Substitutions in a minibinder against a Bacteroidota TonB C-terminal domain-containing protein

The surface covered by this binder consisted of an exposed, aromatic-rich β-strand and the loops beside it, one largely hydrophobic and another carrying an aspartate. It belonged to a TonB C-terminal domain-containing protein from Bacteroidota. All structures and outcomes described here were computed, and none was measured in an experiment.

Target sequence: MKHIFYILFLLPILFSCQSEKAVNVYPNQVGDIELDEKLDDSNFKKCFVDPFSFQYYNFDGFQYKGEKLEIEKKLERSNLISDKNSTGYITIRFVVNCEGKTGMFRVQQMDENYKEKVFDKKFINQLLDFTKSLNGWIPQEYLGIKINYYQYLTFKIKDGKVSEILP

Starting binder, 79 residues: MKMFVDVKNDEDDDKLTVEVTVDDGDYVTITTEDGDVFIFDGENGEPVSGDDDSIPPKYRKSFIKLAKFIYEAKKERRQ

Predicted complex (target, then binder):
Amino acid sequence: MKHIFYILFLLPILFSCQSEKAVNVYPNQVGDIELDEKLDDSNFKKCFVDPFSFQYYNFDGFQYKGEKLEIEKKLERSNLISDKNSTGYITIRFVVNCEGKTGMFRVQQMDENYKEKVFDKKFINQLLDFTKSLNGWIPQEYLGIKINYYQYLTFKIKDGKVSEILP
Amino acid sequence: MKMFVDVKNDEDDDKLTVEVTVDDGDYVTITTEDGDVFIFDGENGEPVSGDDDSIPPKYRKSFIKLAKFIYEAKKERRQ
Repeated sequence: MKHIFYILFLLPILFSCQSEKAVNVYPNQVGDIELDEKLDDSNFKKCFVDPFSFQYYNFDGFQYKGEKLEIEKKLERSNLISDKNSTGYITIRFVVNCEGKTGMFRVQQMDENYKEKVFDKKFINQLLDFTKSLNGWIPQEYLGIKINYYQYLTFKIKDGKVSEILP
Repeated sequence: MKMFVDVKNDEDDDKLTVEVTVDDGDYVTITTEDGDVFIFDGENGEPVSGDDDSIPPKYRKSFIKLAKFIYEAKKERRQ
């Protein structure tokens, strides 16, 4: 009797060790975005090219005038709603240059479980256009060196609407 | 504040993204995406003894140039 009880008690422990890998809501890649002549604005230029291209991801605070709140207000005024009842995440990663201009935009689309998904194309283009319209990015310097930096916005989508902007 | 730098080389079109860290002293630390760490004497830009054999050969010159550049920028800020 005691040995049977131990066997039954151990079985639940064996089943409890399953955990999914943490899935990152922000872009998984760190590093250079390669120019794509078909996608990218030919008028956008990175600053300070010889022989290095400086970039930064880990800022204290949000590097936008008025911070996240101002971006959220602008998004509300744009009233972006998908024709589809979609849920998931849309991340737009881009470069901010030393003049605060933006370019080299890349879009990643994910479902609720952070697996690749395809959202309505019109909705994606609206979010991309919204992101391109943001003009409050603050130019950055390090040790007096003017830098370009990578920025992203993740739009949490619930029932065809943006419910939250991350980070 | 972490600073990332894309480092080119003279042999091909490849780039390597590295993290650069500067301490209060005269050292510049370069860390690759794979977690390899290279330390340079910022005053003279030379690799610290024991680190130079493992620097990817095609990027070695560029790492030295980067370390010297960061040191000189830091020195100008102190003046």

In the starting model, the binder's first strand paired with target Ser53 and Gln55 through backbone hydrogen bonds, while its helix lay across target Phe52, Phe54 and Ile145. Each variant was made from the parent, meaning the best design up to that point.

1. Asp6→Tyr replaced a first-strand residue that hydrogen-bonded to target Ser53 and Gln55 and sat near the like charge of target Asp32. The predicted effect on binding was negative. No reliable pose emerged, so the reason was uncertain, but a bulky ring may have fitted poorly beside the paired strands.

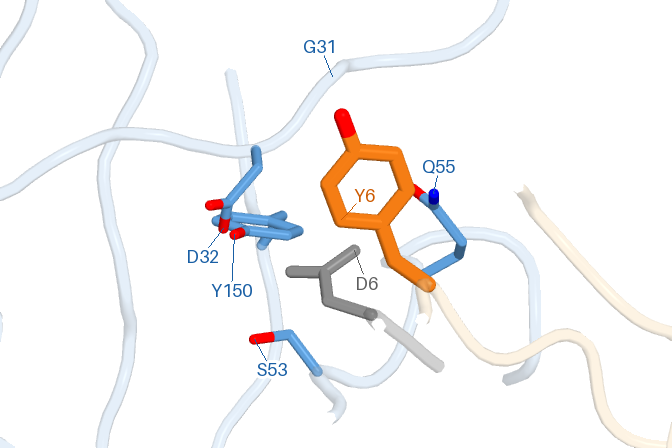
Binder Asp6→Tyr, with the old side chain in gray, the new one in orange and target Gly31, Asp32, Ser53, Gln55 and Tyr150 in blue. Dashes in these pictures mark polar contacts in a single prediction; the text counts only contacts that most of the models share.

2. Ala73→Ser added a hydroxyl to a helix residue resting on target Ile145. Binding-wise, the variant was essentially unchanged in the prediction, and the parent stayed. Serine still touched Ile145, which suggested that either small side chain could fit there.

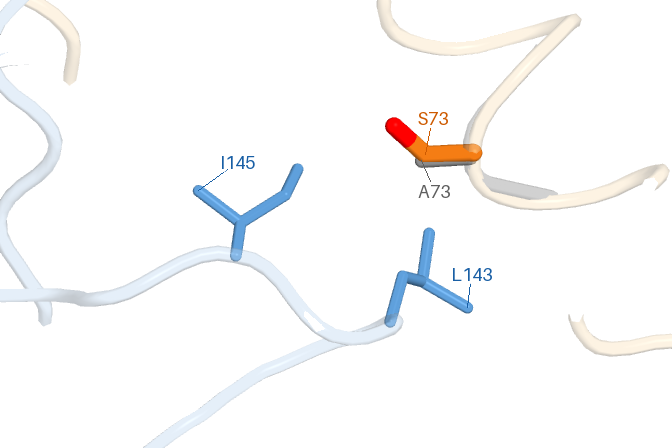
Binder Ala73→Ser beside target Leu143 and Ile145.

3. Phe69→Trp enlarged a helix residue lying against target Phe52, Phe54 and Ile145. With this substitution included, the binder was expected to underperform the parent. The complex could not be modelled with confidence. The larger indole may have been too much for a space that accommodated a phenyl ring.

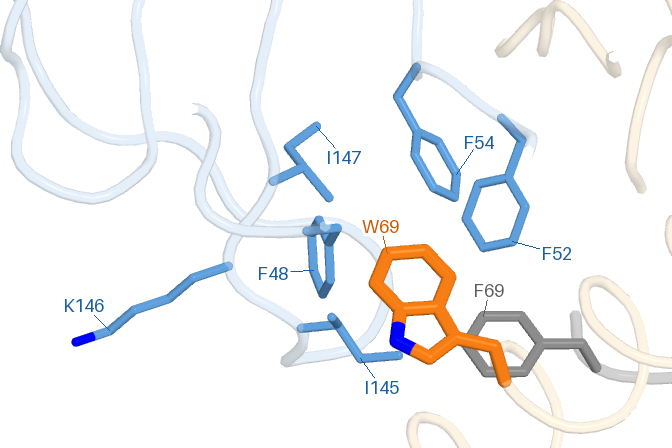
Binder Phe69→Trp among target residues including Phe52, Phe54 and Ile145.

4. Thr17→Ala trimmed a second-strand residue that only grazed target Gly31, Asp32 and Gln55. Computed against the parent, the outcome was probably negative for binding. There was no dependable pose to explain it, though β-branched threonine generally favors strands and might have supported the binder's own sheet.

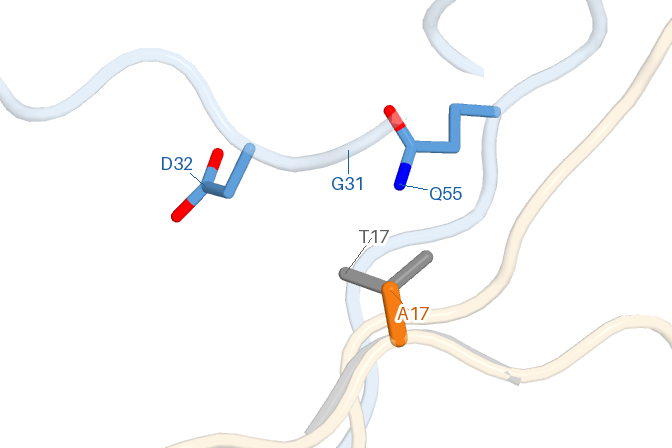
Binder Thr17→Ala near target Gly31, Asp32 and Gln55.

5. Leu66→Ala shortened a helix side chain that contacted both Phe52 and Phe54 of the target. Its modelled effect on binding was negative. The binder's placement became uncertain, plausibly because a methyl group could not cover the two rings as leucine had.

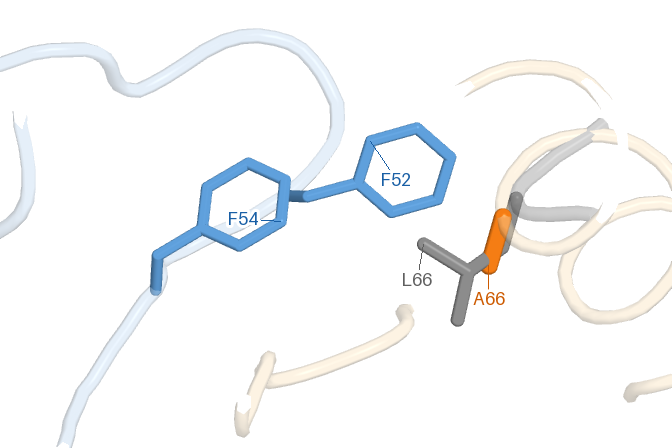
Binder Leu66→Ala opposite target Phe52 and Phe54.

6. Arg77→Trp changed a residue near the end of the helix that leaned on target Leu143 and Gly144. Predicted binding was impaired, and the new contacts could not be assigned reliably. A flexible arginine may have followed this loop more easily than a rigid ring could.

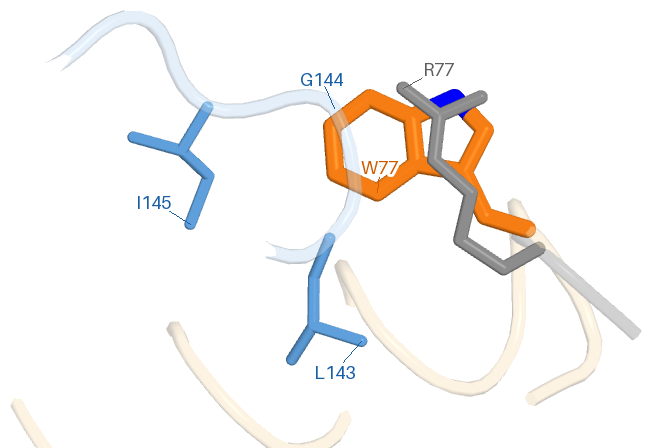
Binder Arg77→Trp beside target Leu143, Gly144 and Ile145.

7. Leu66→Lys put a charged side chain in place of the leucine on target Phe52 and Phe54. A binder carrying it was predicted to fall behind the parent. No convincing pose was found, but the cost of burying a charge in a hydrophobic patch offered a likely reason.

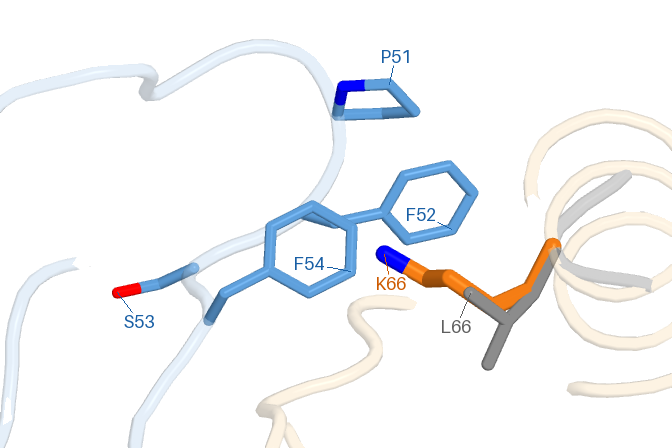
Binder Leu66→Lys with target Pro51, Phe52, Ser53 and Phe54.

8. Lys15→Met removed the charge from a binder loop residue that formed a salt bridge with target Asp32. The computed comparison with the parent came out negative for binding. The pose was unreliable, but methionine could not have kept the salt bridge, which may have mattered in this parent.

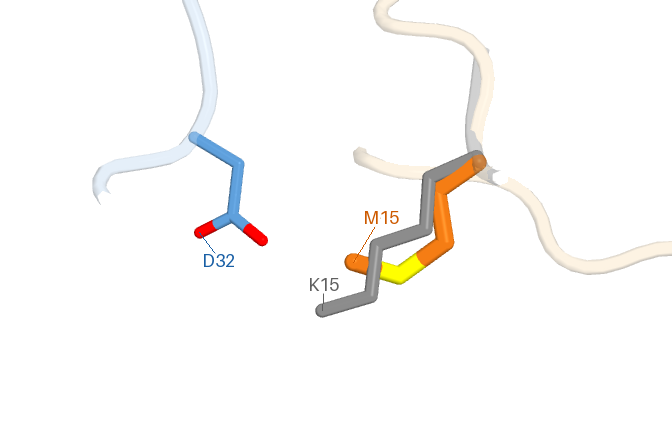
Binder Lys15→Met near target Asp32.

9. Lys8→Gln neutralized a binder loop residue that just brushed target Pro51. The predicted effect on binding was positive, and this variant became the parent. Gln8 itself made no consistent contact, but the pose shifted and binder Met1 reached target Asn58, Gln140 and Tyr149. Meanwhile, binder Asp6 lost its backbone bond to target Ser53, binder Phe69 left target Ile145, and the binder's Lys15 salt bridge disappeared, so that bridge was evidently dispensable in this pose. These mixed changes did not clearly explain the gain.

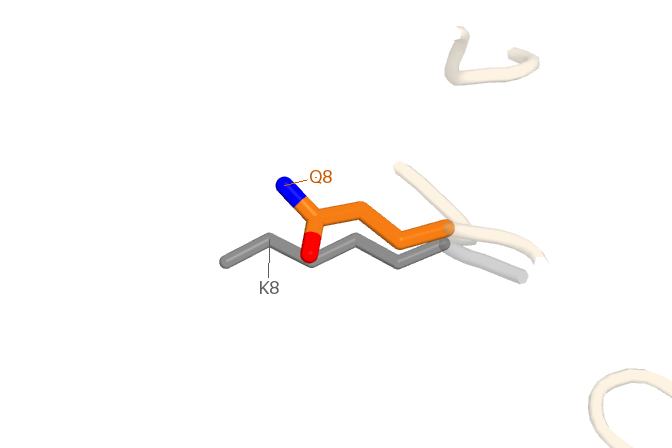
Binder Lys8→Gln, with no target residue close enough to be drawn.

10. Asn44→Asp added a negative charge in a binder loop that had no lasting contact with the target. Modelled binding was about the same, so the substitution was not kept. Asp44 also stayed clear of the target, which probably explained the indifference, although binder Lys65 lost its contact with target Phe52.

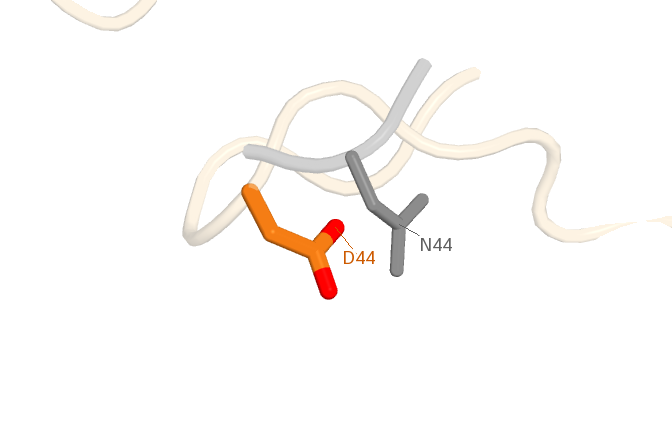
Binder Asn44→Asp, with no target residue near enough to appear.

11. Ser62→Asn lengthened a helix residue that had not consistently reached the target. With it, the binder was expected to outbind the parent, and it was carried forward alongside Gln8. Asn62 now rested on target Pro51, and the pose moved again. Binder Met3 picked up target Gln55 and Ile147, binder Met1 gave up its recently gained contacts, and binder Asp6 came near the like charge of target Asp32. The longer side chain may have helped by extending the helix's footprint to the proline.

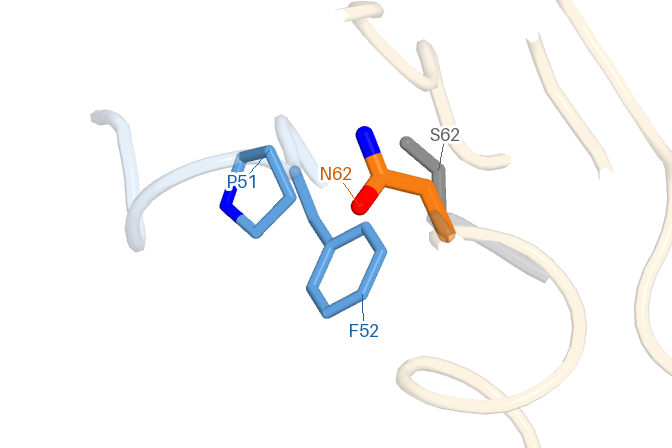
Binder Ser62→Asn beside target Pro51 and Phe52.

12. Leu66→Ala was tried again in the new parent, where the leucine still spanned target Phe52 and Phe54. The computed outcome was strongly negative for binding. Alanine kept Phe52 but lost Phe54, and binder Met3 and Val7 lost target contacts too. This suggested that the leucine helped seat the first strand as well as the helix.

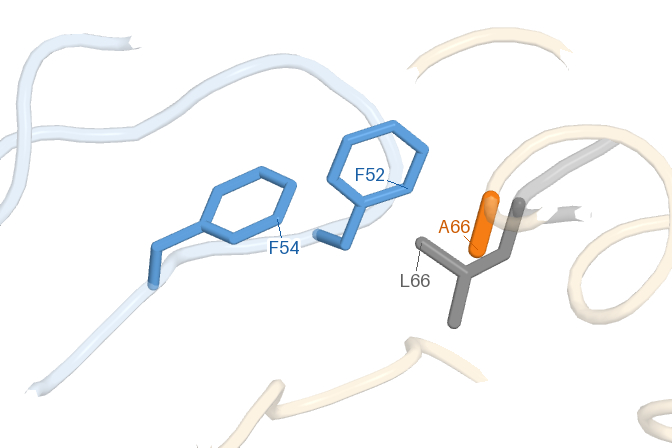
Binder Leu66→Ala with target Phe52 and Phe54.

13. Met3→Arg altered a first-strand residue nestled among target Phe54, Gln55, Tyr56, Tyr142 and Ile147. The predicted effect on binding was large and negative. Arginine retained only the two tyrosines, probably because its charged tip was poorly suited to the nonpolar surface of Phe54 and Ile147.

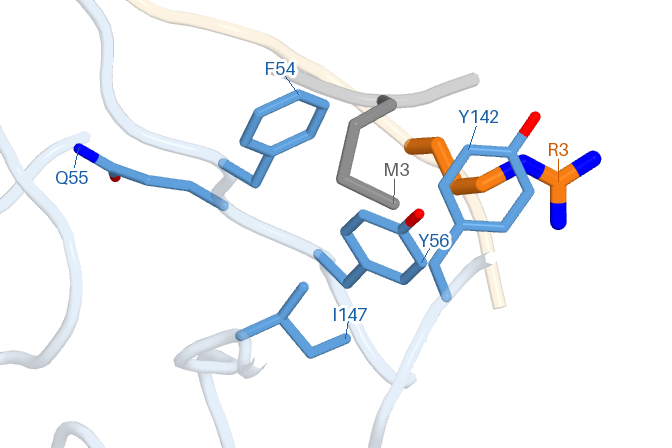
Binder Met3→Arg among target Phe54, Gln55, Tyr56, Tyr142 and Ile147.

14. Leu66→Phe exchanged the leucine on target Phe52 and Phe54 for an aromatic ring. Binding-wise, the variant was severely impaired in the model. The new ring touched both phenylalanines, but binder Ile70 lost its contact with target Phe54. Hydrophobicity alone was apparently insufficient, and the larger, flatter side chain may have disturbed the neighboring packing.

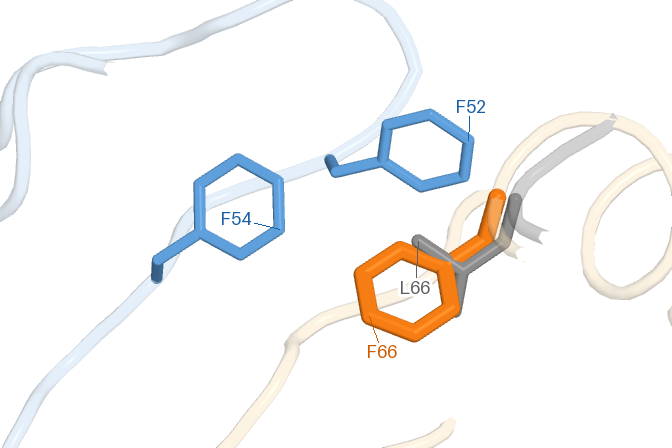
Binder Leu66→Phe opposite target Phe52 and Phe54.

15. Met3→Ile placed a β-branched side chain where methionine touched target Phe54, Gln55, Tyr56, Tyr142 and Ile147. With this substitution, the binder was predicted to outbind the parent by a wide margin, and it was kept. Ile3 contacted only Tyr142, while binder Asp6 no longer sat close to target Asp32. A smaller footprint did not itself explain the gain, but isoleucine may have steadied the pairing strand, and reduced charge repulsion may have contributed.

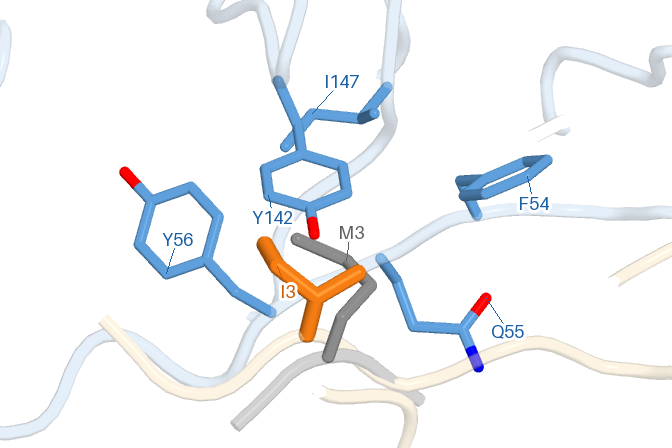
Binder Met3→Ile among target Phe54, Gln55, Tyr56, Tyr142 and Ile147.

The best design overall combined Met3→Ile, Lys8→Gln and Ser62→Asn. It had a confidently modelled interface and was predicted to bind far better than the start.

Final binder: MKIFVDVQNDEDDDKLTVEVTVDDGDYVTITTEDGDVFIFDGENGEPVSGDDDSIPPKYRKNFIKLAKFIYEAKKERRQ

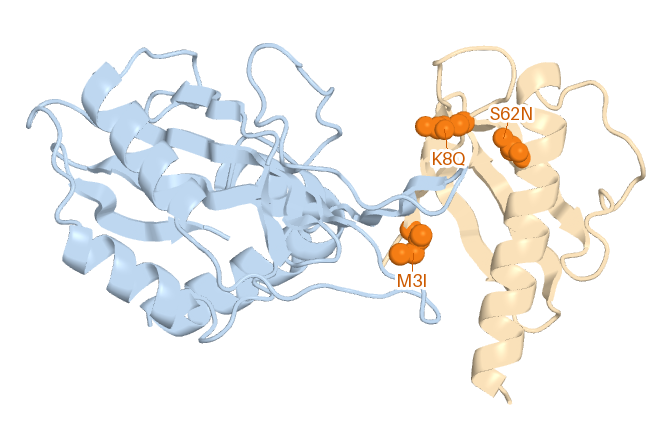
The whole final complex, with the target in pale blue, the binder in pale orange and the substituted side chains Ile3, Gln8 and Asn62 as orange spheres.

Against this target, the predictions favored a binder strand that paired backbone to backbone with the exposed edge. In the final model, binder Phe4, Asp6 and Gln8 bonded to target Gln55, Ser53 and Pro51, respectively. Asp6 also formed a salt bridge with target Lys46, and Gln8 had come to rest on target Phe48. Along this stretch of the binder, the preferences were isoleucine over methionine or arginine at position 3, aspartate over tyrosine at 6, and glutamine over lysine at 8.

The predictions also favored a closely fitted hydrophobic cover for target Phe52 and Phe54, supplied mainly by binder Val5, Val7, Leu66, Phe69 and Ile70. Around it, the binder did best with asparagine at 62, a small side chain at 73 and arginine rather than tryptophan at 77. Binder Lys15 and probably Thr17 were worth keeping, though both were tested only in the starting design. The changes to avoid for predicted binding were a positive charge at binder position 3 or 66, a much smaller side chain at 66, and extra aromatic bulk at 66 or 69.